Designing a minibinder for a bacterial AMP-dependent synthetase

The target is an AMP-dependent synthetase from bacteria.

Target sequence: MAKFEPDTVLNLIEQEKVSAFGTFPPILQTLLDLNEKLKRDISSLRALSGLEPPEVVKKYEELTGGTFWTAFGQTETSGFVTRAPYFERPGSAGTPSIAAEVEIMDEEGNILPSGQTGEIVVRGPMVFKGYWNLPEDNAHTFRFGWHHTGDKGKFDEDGYLFYMGRMPEKELIKPGGENVYPAEVEQTLCEHPLVKEASVIGVPDNKWGEAIKAICVLEVGAALDKVELIEFVASKIARYKKPHHVEYVEALPKLEDGEIDRDKVKAEHG

Starting binder sequence: SKKEAIIKTNEELLKNMDKNIYDRKTDEMILESYWAIKAMLIEKGELEGGNFIITDKELIKYSKELIKYLKQ

Folding the sequences together gives this model.
């Protein structure tokens, strides 16, 4: 993310009559709080979109008379591909934009009907052409002829998209701004003979923004020094991907299908 | 078609901006135009993905350019 400078943004809005941009916490709150002091004319803002708390959105709409648009999108889709007025359907990310095809897809490549949860997939001119020099990642992300976002969603019967979480294999941890996929670290951890299973999550960290935390179940009767396990991972993959923290537990929480319940791991150990 | 819908949206937006009509429908047209403009600029290699802030002057300029681009 580019460095955010709220005074500069407020000046740009006033001087150049900025009409639209995307926002997420804490951007809008920060701009509005600063502008209580600076009193810049931000009335040119007509079409802000993104993710913000409802109280911040209410303040924005009261101050500007504009509409805040709830939205879904990502860098790979050049921003948001669904939108609706924030309060039109609470909890939704809105309906597909004019330029976008947005569907929910299962693991077999089938389009799912309304009410069913699956991966959000996108087609349209806004979709990026692929990652530089990453042909395997590109083949995966464009499988079945759609861009696969790595996010889960469902449509309601009126066509509103509801975000239903991240696909587990697409989760990303950004310690010091580096990209770390939990699945790679988890796979490496489980290569250790004494590690039965592992779940890797990001946790807040004052120095790095996020730290890598590994929650592991050891083989029955095993004991393993945490520093030894961390160095084992560092010997197998890039050192910046090594866990910063290790916790041993007797069992990891499971979903109904037997997969690790990553949301519960985050709630209990994050 | 999606091209025709985008063209009509941008033509109506330009009319509304010229007449200083700024209501919720116009706000929705601004949002749709903004996303279509961003996609066009990325496709042309004139914008790398990520942050894109649009001004009123740029919105008018690029809406006209987008209409030409889609009619080609």
């Amino acid at each position: 993310m580019a460095k955010f400078e709220p005074d500069t943004v407020l000046n740009l809005i006033e001087q150049e009559k900025v009409s639209a941009f995307g926002t997420f916490p804490p951007i809008l709150q920060t701009l509005l709080d600063l502008n209580e002091k600076l009193k810049r004319d931000i009335s040119s803002l007509r079409a802000l979109s993104g993710l913000e708390p409802p109280e911040v959105v209410k303040k924005y709409e009261e101050l500007t008379g504009g509409t805040f648009w709830t939205a879904f999108g990502q860098t790979e889709t050049s921003g948001f591909v669904t939108r609706a007025p924030y309060f039109e359907r609470p909890g939704s990310a809105g309906t597909p934009s004019i330029a976008a095809e947005v569907e929910i897809m299962d693991e077999e490549g089938n389009i799912l009907p309304s009410g069913q949860t699956g991966e959000i997939v996108v087609r349209g001119p806004m979709v990026f052409k692929g990652y530089w020099n990453l042909p395997e990642d590109n083949a995966h992300t464009f499988r079945f002829g759609w861009h696969h976002t790595g996010d889960k969603g469902k449509f309601d019967e009126d066509g509103y998209l509801f975000y239903m979480g991240r696909m587990p294999e697409k989760e990303l941890i950004k310690p010091g701004g580096e990209n770390v996929y939990p699945a790679e670290v988890e796979q490496t951890l489980c290569e250790h003979p004494l590690v039965k299973e592992a779940s890797v999550i990001g946790v807040p960290d004052n120095k790095w923004g996020e730290a890598i935390k590994a929650i592991c179940v050891l083989e029955v009767g095993a004991a393993l020094d945490k520093v030894e396990l961390i160095e084992f991972v560092a010997s197998k993959i890039a050192r910046y991907k090594k866990p910063h923290h290790v916790e041993y537990v007797e069992a990891l929480p499971k979903l109904e299908d037997g997969e690790i319940d990553r949301d519960k791991v985050k709630a209990e150990h994050g | 078609s999606k091209k025709e819908a985008i063209i009509k949206t941008n033509e109506e937006l330009l009319k509304n901006m010229d007449k200083n009509i700024y209501d919720r429908k116009t706000d929705e047209m601004i949002l749709e135009s903004y996303w279509a403009i961003k996609a066009m600029l990325i496709e042309k290699g004139e914008l790398e993905g990520g942050n894109f802030i649009i001004t009123d002057k740029e919105l008018i300029k690029y809406s006209k350019e987008l209409i030409k681009y889609l009619k080609q």

All structures and binding outcomes here are computed predictions, and none has been checked by experiment.

1. Characterise the predicted binding outcome of Leu31Lys/Phe52Tyr relative to the parent, the best design so far, which here is the starting binder. Result: Impaired binding is predicted, and the parent stays. Leu31, in the binder's second helix, packs against target Ala47, Trp69 and Arg83, while binder loop residue Phe52 only grazes target Ala20 and Phe21. The variant has no reliable pose. A lysine plausibly suits this partly nonpolar, positively charged site poorly, though the round does not separate the two substitutions.

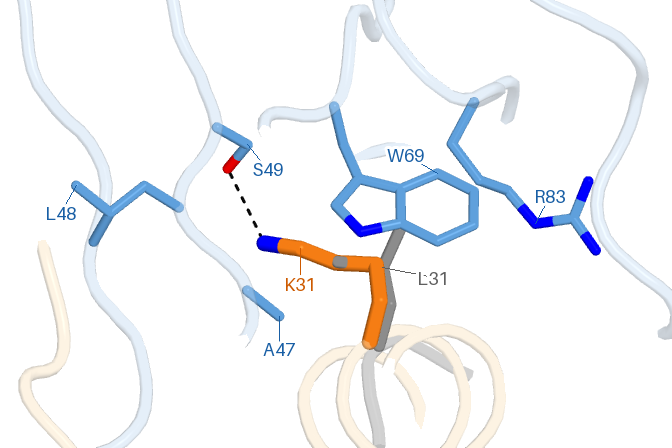
Leu31Lys near target Ala47, Trp69 and Arg83, with the old side chain in gray, the new one in orange and target residues in blue. In every panel, a dashed line is a polar contact in that particular model; only those that persist from model to model count as bonds in the text.

2. Is Arg24Val/Ile30Pro a gain or a loss for predicted binding, in your view? Result: Seemingly a large loss, so both are dropped. In the parent's second helix, Arg24 rests on target Pro85 and Ile30 on target Arg46 and Ala47. The variant cannot be placed with confidence. Proline lacks the backbone hydrogen-bond donor a helix needs, which makes it the likelier cause, although the valine may contribute.

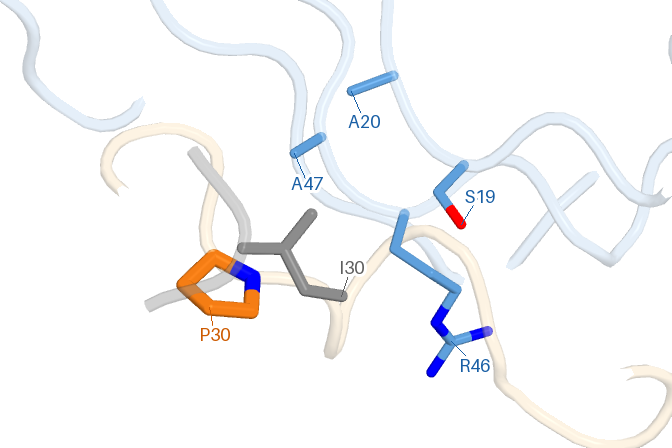
Ile30Pro overlaid on the parent's pose, near target Ser19, Ala20, Arg46 and Ala47.

3. Tell me if Glu28Asp/Phe52Trp compromises predicted binding. Result: No, modelled binding is about the same, and the parent stays. Although shorter than glutamate, binder Asp28 still packs on target Trp69 and forms the salt bridge to target Arg83. Binder Trp52 remains as peripheral as the phenylalanine was. Elsewhere, binder Lys2 stops packing on target Glu101, and binder Glu32 on target Arg83, at no evident net cost.

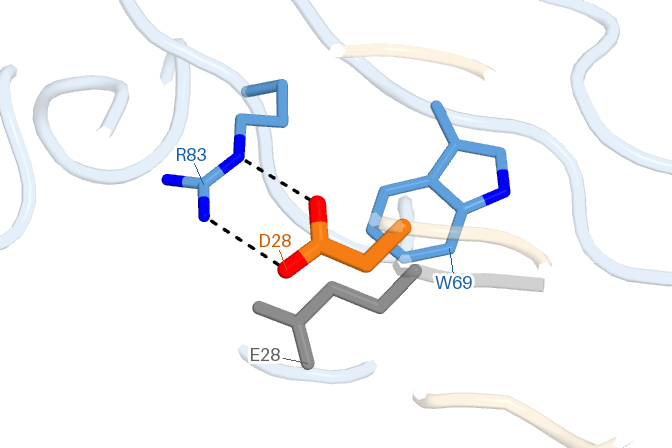
Glu28Asp beside target Trp69 and Arg83.

4. Would Leu31Arg be expected to tighten or loosen the grip on the target? Result: Loosen it greatly, by prediction, and the leucine stays. With arginine replacing the side chain that packs on target Ala47, Trp69 and Arg83, no dependable pose emerges. This single substitution supports the reading of round 1: a long, positive side chain probably spoils the nonpolar fit and is repelled by target Arg83.

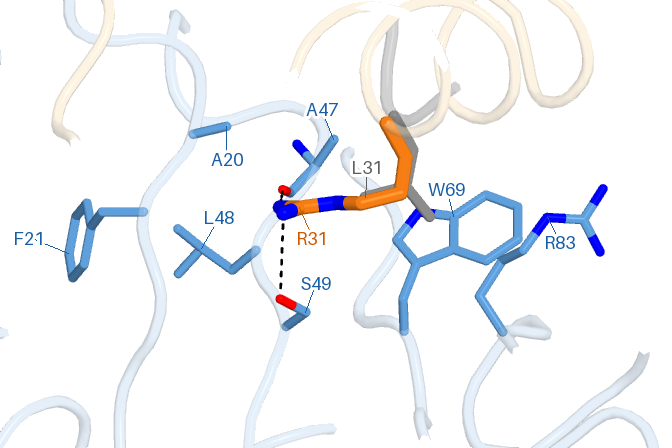
Leu31Arg among target Ala47, Leu48, Ser49, Trp69 and Arg83.

5. Characterise the predicted binding outcome of Asp27Tyr/Glu28Asp. Result: Binding is modelled as impaired, and neither is kept. In the parent's second helix, Asp27 and Glu28 form salt bridges with target Arg46 and Arg83 respectively; the variant's placement is uncertain. Because Asp28 was tolerated in round 3, suspicion falls on Tyr27, which removes a charge pair and may be too bulky for the site.

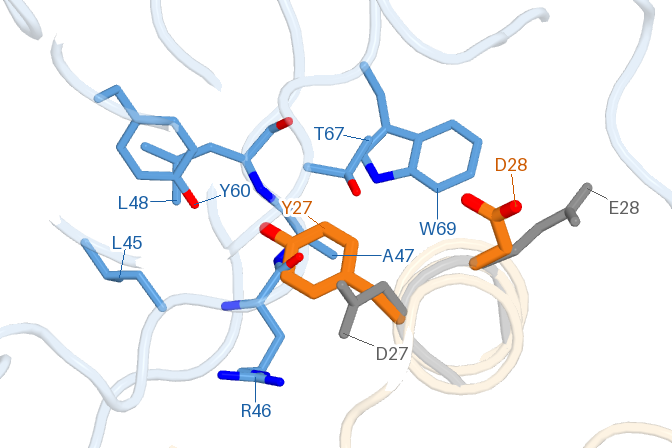
Asp27Tyr/Glu28Asp overlaid on the parent's pose, near target Arg46, Ala47, Thr67 and Trp69.

6. Would you judge Ala39Met a gain or a loss for predicted binding? Result: Seemingly neither; it is a wash, and the alanine stays. Ala39, farther along the binder's second helix, touches target Met126. Methionine keeps that contact and also reaches target Pro125. There appears to be room for a longer nonpolar side chain, but the added contact brings no clear benefit.

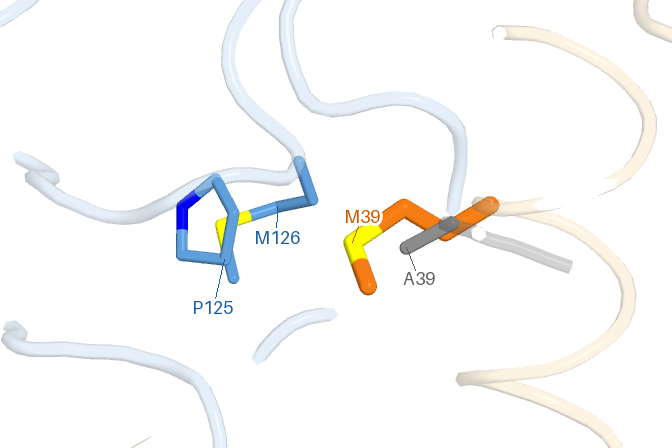
Ala39Met beside target Pro125 and Met126.

7. Tell me if Lys2Ile compromises predicted binding. Result: No, it is expected to stay intact, with no gain to displace the parent. Lys2, in the binder's first helix, hydrogen-bonds to the backbone of target Ile98 and Ala100 and packs on target Ala99 and Glu101. Isoleucine keeps only the Ala99 contact. Those hydrogen bonds thus seem dispensable, perhaps because water competes for them at the end of the helix.

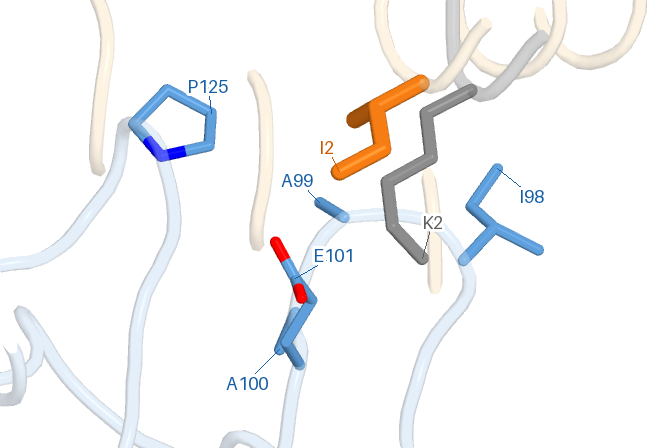
Lys2Ile near target Ile98, Ala99, Ala100 and Glu101.

8. Would Arg24Leu/Asp27Ser tighten or loosen the modelled grip on the target? Result: Tighten it greatly, by prediction, and this variant becomes the parent. Binder position 24 trades its contact with target Pro85 for leucine packing on target Thr67 and Trp69. Binder Ser27 gives up the aspartate's salt bridge to target Arg46, hydrogen-bonding instead to that residue's backbone and to target Trp69. The Arg46 side chain gains a salt bridge with Asp56, in the binder's third helix. A small hydroxyl group may fit here better than a carboxylate, but the gain belongs to the pair of substitutions.

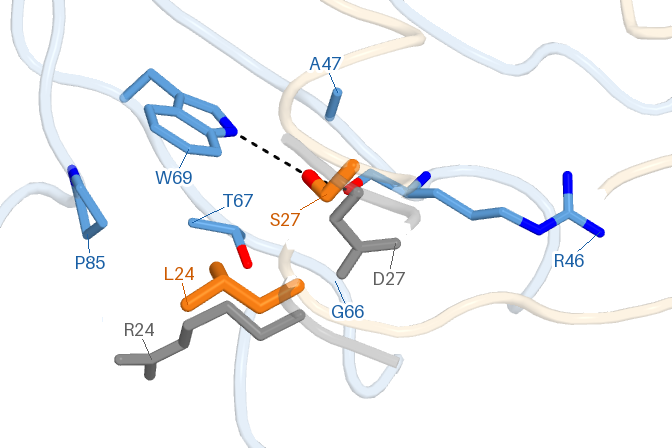
Arg24Leu/Asp27Ser near target Arg46, Ala47, Thr67, Trp69 and Pro85.

9. Characterise the predicted binding outcome of Lys2Arg. Result: Computed binding is essentially unchanged, and the lysine stays. Binder Arg2 still packs on target Ala99, but loses the lysine's contact with target Glu101 and its hydrogen bond to the target backbone at Ala100. Other contacts shift too: binder Ile6 leaves target Ala99, and binder Glu32 exchanges target Ser97 for Phe80. As in round 7, position 2 looks permissive.

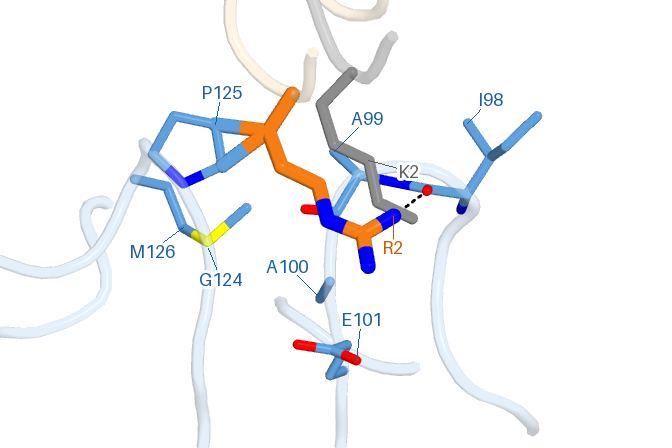
Lys2Arg near target Ile98, Ala99, Ala100, Glu101 and Pro125.

10. In your view, is Asp23Asn a gain or a loss for predicted binding? Result: Seemingly a gain, and Asn23 is carried into the new parent. Neither residue, in the loop before the binder's second helix, makes a lasting target contact. Elsewhere, binder Trp35 picks up target Gly79 and leaves target Ala71 and Arg83. These contacts do not explain the improvement; removing the charge might act indirectly, through the loop's shape.

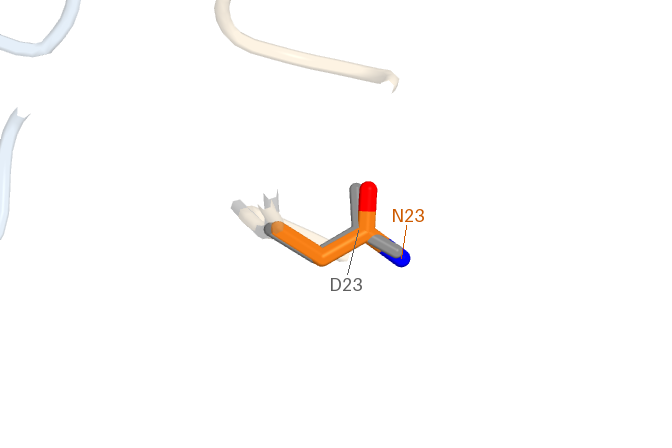
Asp23Asn, with no target residue near enough to be drawn.

11. Tell me if Glu32Lys compromises predicted binding. Result: Yes, modelled binding is severely compromised, and the glutamate stays. Glu32, midway along the binder's second helix, forms a salt bridge with target Arg83 and packs against it and target Ser97 and Ile98. Lysine loses those contacts and brings a positive charge close to the arginine. Binder Lys2 also loses its hydrogen bond to target Ala100, and binder Thr9 its packing on target Ile98. Exchanging attraction for repulsion probably unsettles this whole side of the interface.

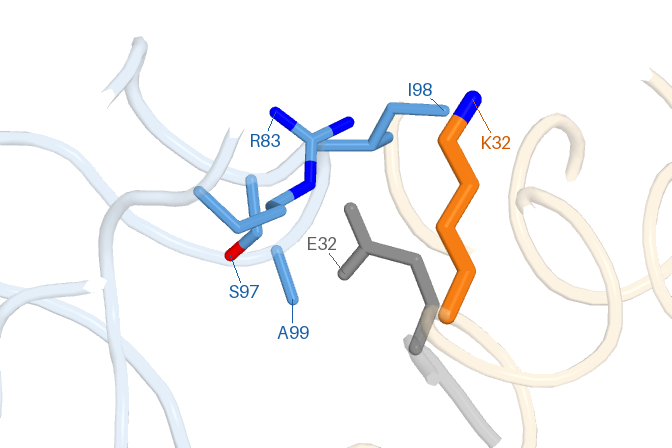
Glu32Lys near target Arg83, Ser97, Ile98 and Ala99.

12. Would Trp35Asp/Ile54Lys be expected to tighten or loosen the grip on the target? Result: Loosen it greatly, by prediction, so both are discarded. In the parent, Trp35 of the second helix lies against target Gly79 and Phe80. Binder loop residue Ile54 packs on target Ala20 and makes backbone-to-backbone hydrogen bonds with the target strand at Ser19 and Ala20. No trustworthy pose is found for the variant. Each substitution puts a charge where a nonpolar side chain was packed, so either or both could be responsible.

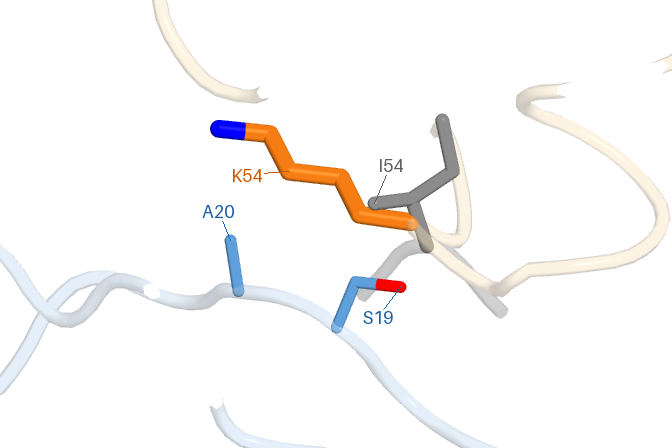
Ile54Lys beside target Ser19 and Ala20.

13. Characterise the predicted binding outcome of Leu24Glu. Result: Binding is expected to be about unchanged, and the leucine stays. Binder Glu24 loses the contact with target Thr67 but still packs on target Trp69, presumably through the nonpolar stem of its side chain. That a charge is accepted suggests this position is partly exposed to water.

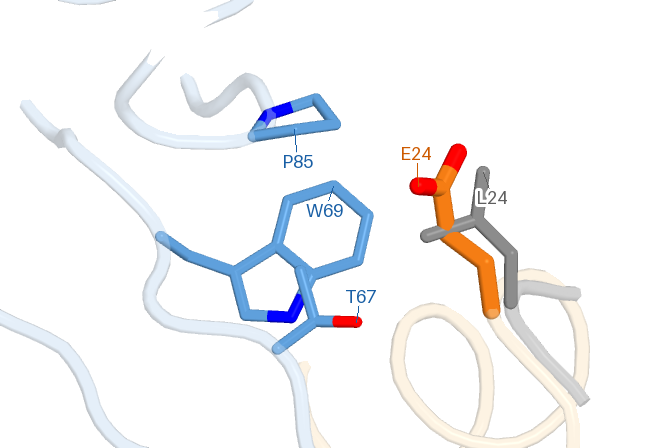
Leu24Glu near target Thr67, Trp69 and Pro85.

14. Do you see Leu24Lys/Lys38Gln as a gain or a loss for predicted binding? Result: Seemingly neither, and the parent stands. Binder Lys24 only brushes target Thr67, Trp69 and Pro85, while position 38, in the same helix, has no persistent target contact with either side chain. Position 24 has now tolerated both charges. This hints that Ser27 supplied much of the gain in round 8, though it was never tried alone.

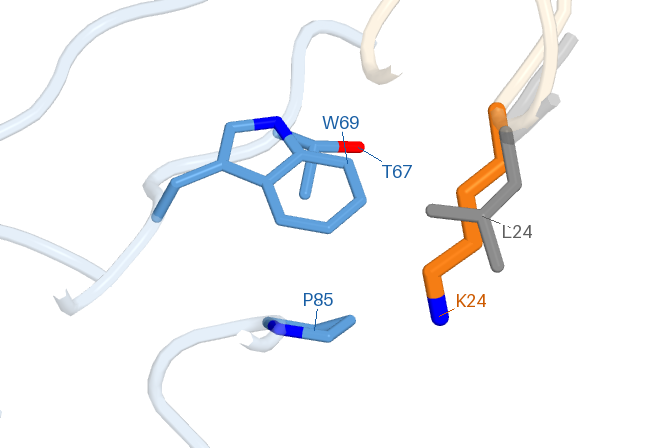
Leu24Lys near target Thr67, Trp69 and Pro85.

15. Tell me if Phe52Tyr compromises predicted binding. Result: No, computed binding holds about level, and the phenylalanine stays. Either ring in this binder loop makes only glancing contact with target Ala20 and Phe21, so the added hydroxyl has little to affect. Although the parent has since changed, this points further to Leu31Lys as the cause of the loss in round 1.

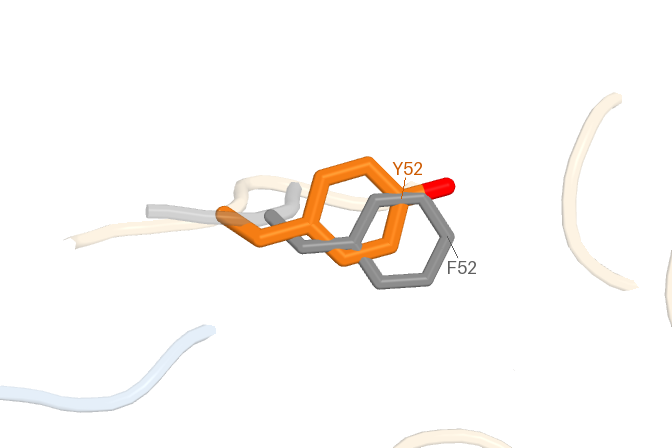
Phe52Tyr, with no target residue close enough to appear.

16. Would Asn10Ser/Ile53Lys tighten or loosen the modelled grip on the target? Result: Tighten it, by prediction, and both pass into the new parent. Position 10, in the binder's first helix, has no stable target contact before or after. In the binder loop, Ile53 packs on target Val18 and Phe21, whereas Lys53 packs on target Val9 and Phe21. Binder Asp56 loses a backbone hydrogen bond to target Ser19. The lysine's long stem may cover this nonpolar patch while its charge stays in water, but an indirect contribution from Ser10 cannot be excluded.

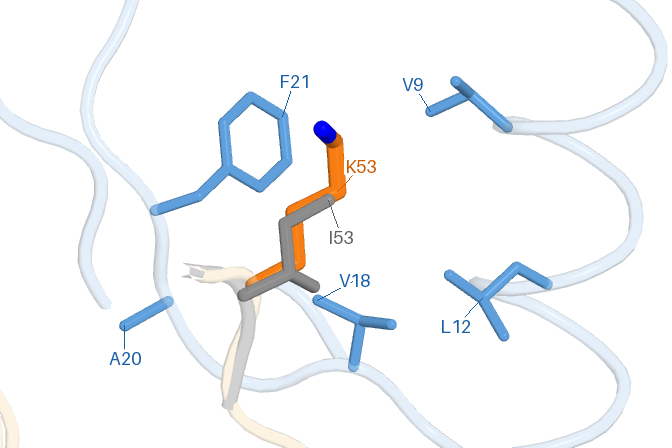
Ile53Lys among target Val9, Leu12, Val18, Ala20 and Phe21.

17. Characterise the predicted binding outcome of Glu32Asn/Leu59Met. Result: Greatly impaired binding is predicted, and the parent is retained. Binder Asn32 makes no lasting target contact, forfeiting the glutamate's salt bridge to target Arg83, its packing on target Arg83, Ser97 and Ile98, and its hydrogen bond to the Ile98 backbone. Binder Lys2 and Lys3 also leave target Ala99 and Pro125 respectively. Position 59, in the binder's third helix, scarcely reaches target Ser19 with either residue. Taken with round 11, this suggests that losing the glutamate is costly even without added repulsion.

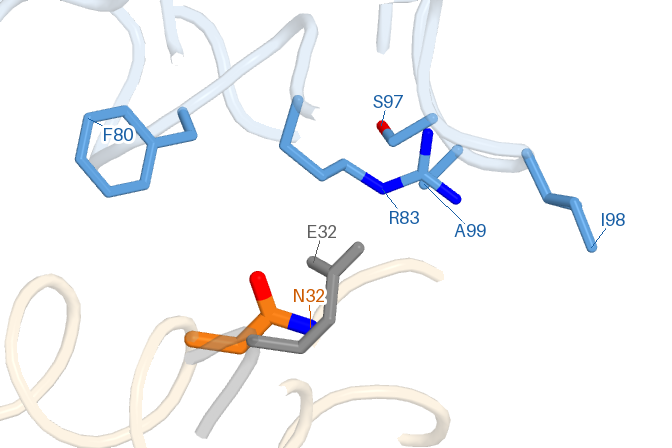
Glu32Asn near target Phe80, Arg83, Ser97, Ile98 and Ala99.

The best design overall comes from round 16 and carries Asn10Ser/Asp23Asn/Arg24Leu/Asp27Ser/Ile53Lys. Its interface is modelled with confidence, and it is predicted to bind far better than the starting binder.

Final binder sequence: SKKEAIIKTSEELLKNMDKNIYNLKTSEMILESYWAIKAMLIEKGELEGGNFKITDKELIKYSKELIKYLKQ

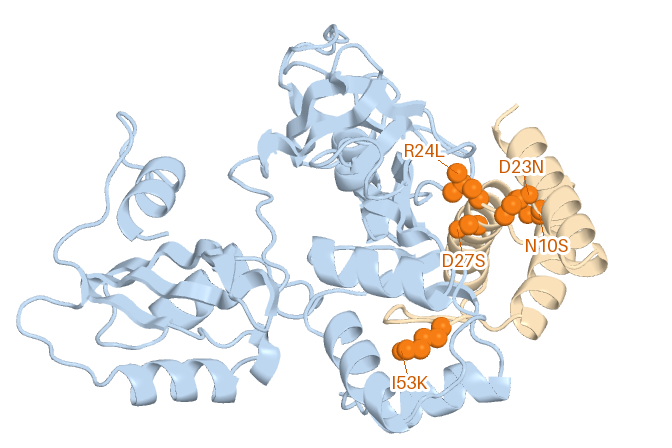
The whole final complex, with the target in pale blue, the binder in pale orange and the side chains that differ from the start as orange spheres.

The predictions favor a binder whose second helix complements target Trp69 and Arg83. The clearest preferences are nonpolar leucine at binder position 31 and glutamate at 32. An acid at binder position 28 also pairs with target Arg83, with either length tolerated. At binder position 27, the favored design has a small serine that hydrogen-bonds to target Trp69 and the Arg46 backbone, while binder Asp56 pairs with the Arg46 side chain.

Binder Ile30, Trp35 and Ile54 supply nonpolar packing on target Ala47, Phe80 and Ala20 respectively, and appear worth keeping, though each was only changed alongside another residue. So do the backbone hydrogen bonds from binder Ile54 and Asp56 to target residues between Lys17 and Ala20. The predictions also favor binder Asn23, for unclear reasons, and Lys53 together with Ser10. Binder positions 2, 24, 39 and 52 allow some latitude.

Above all, the predictions favor keeping positive charge out of binder positions 31 and 32, beside target Arg83. On the less direct evidence of paired substitutions, they also argue against a short neutral residue at 32, a bulky ring at 27, proline at 30, and charges at 35 and 54.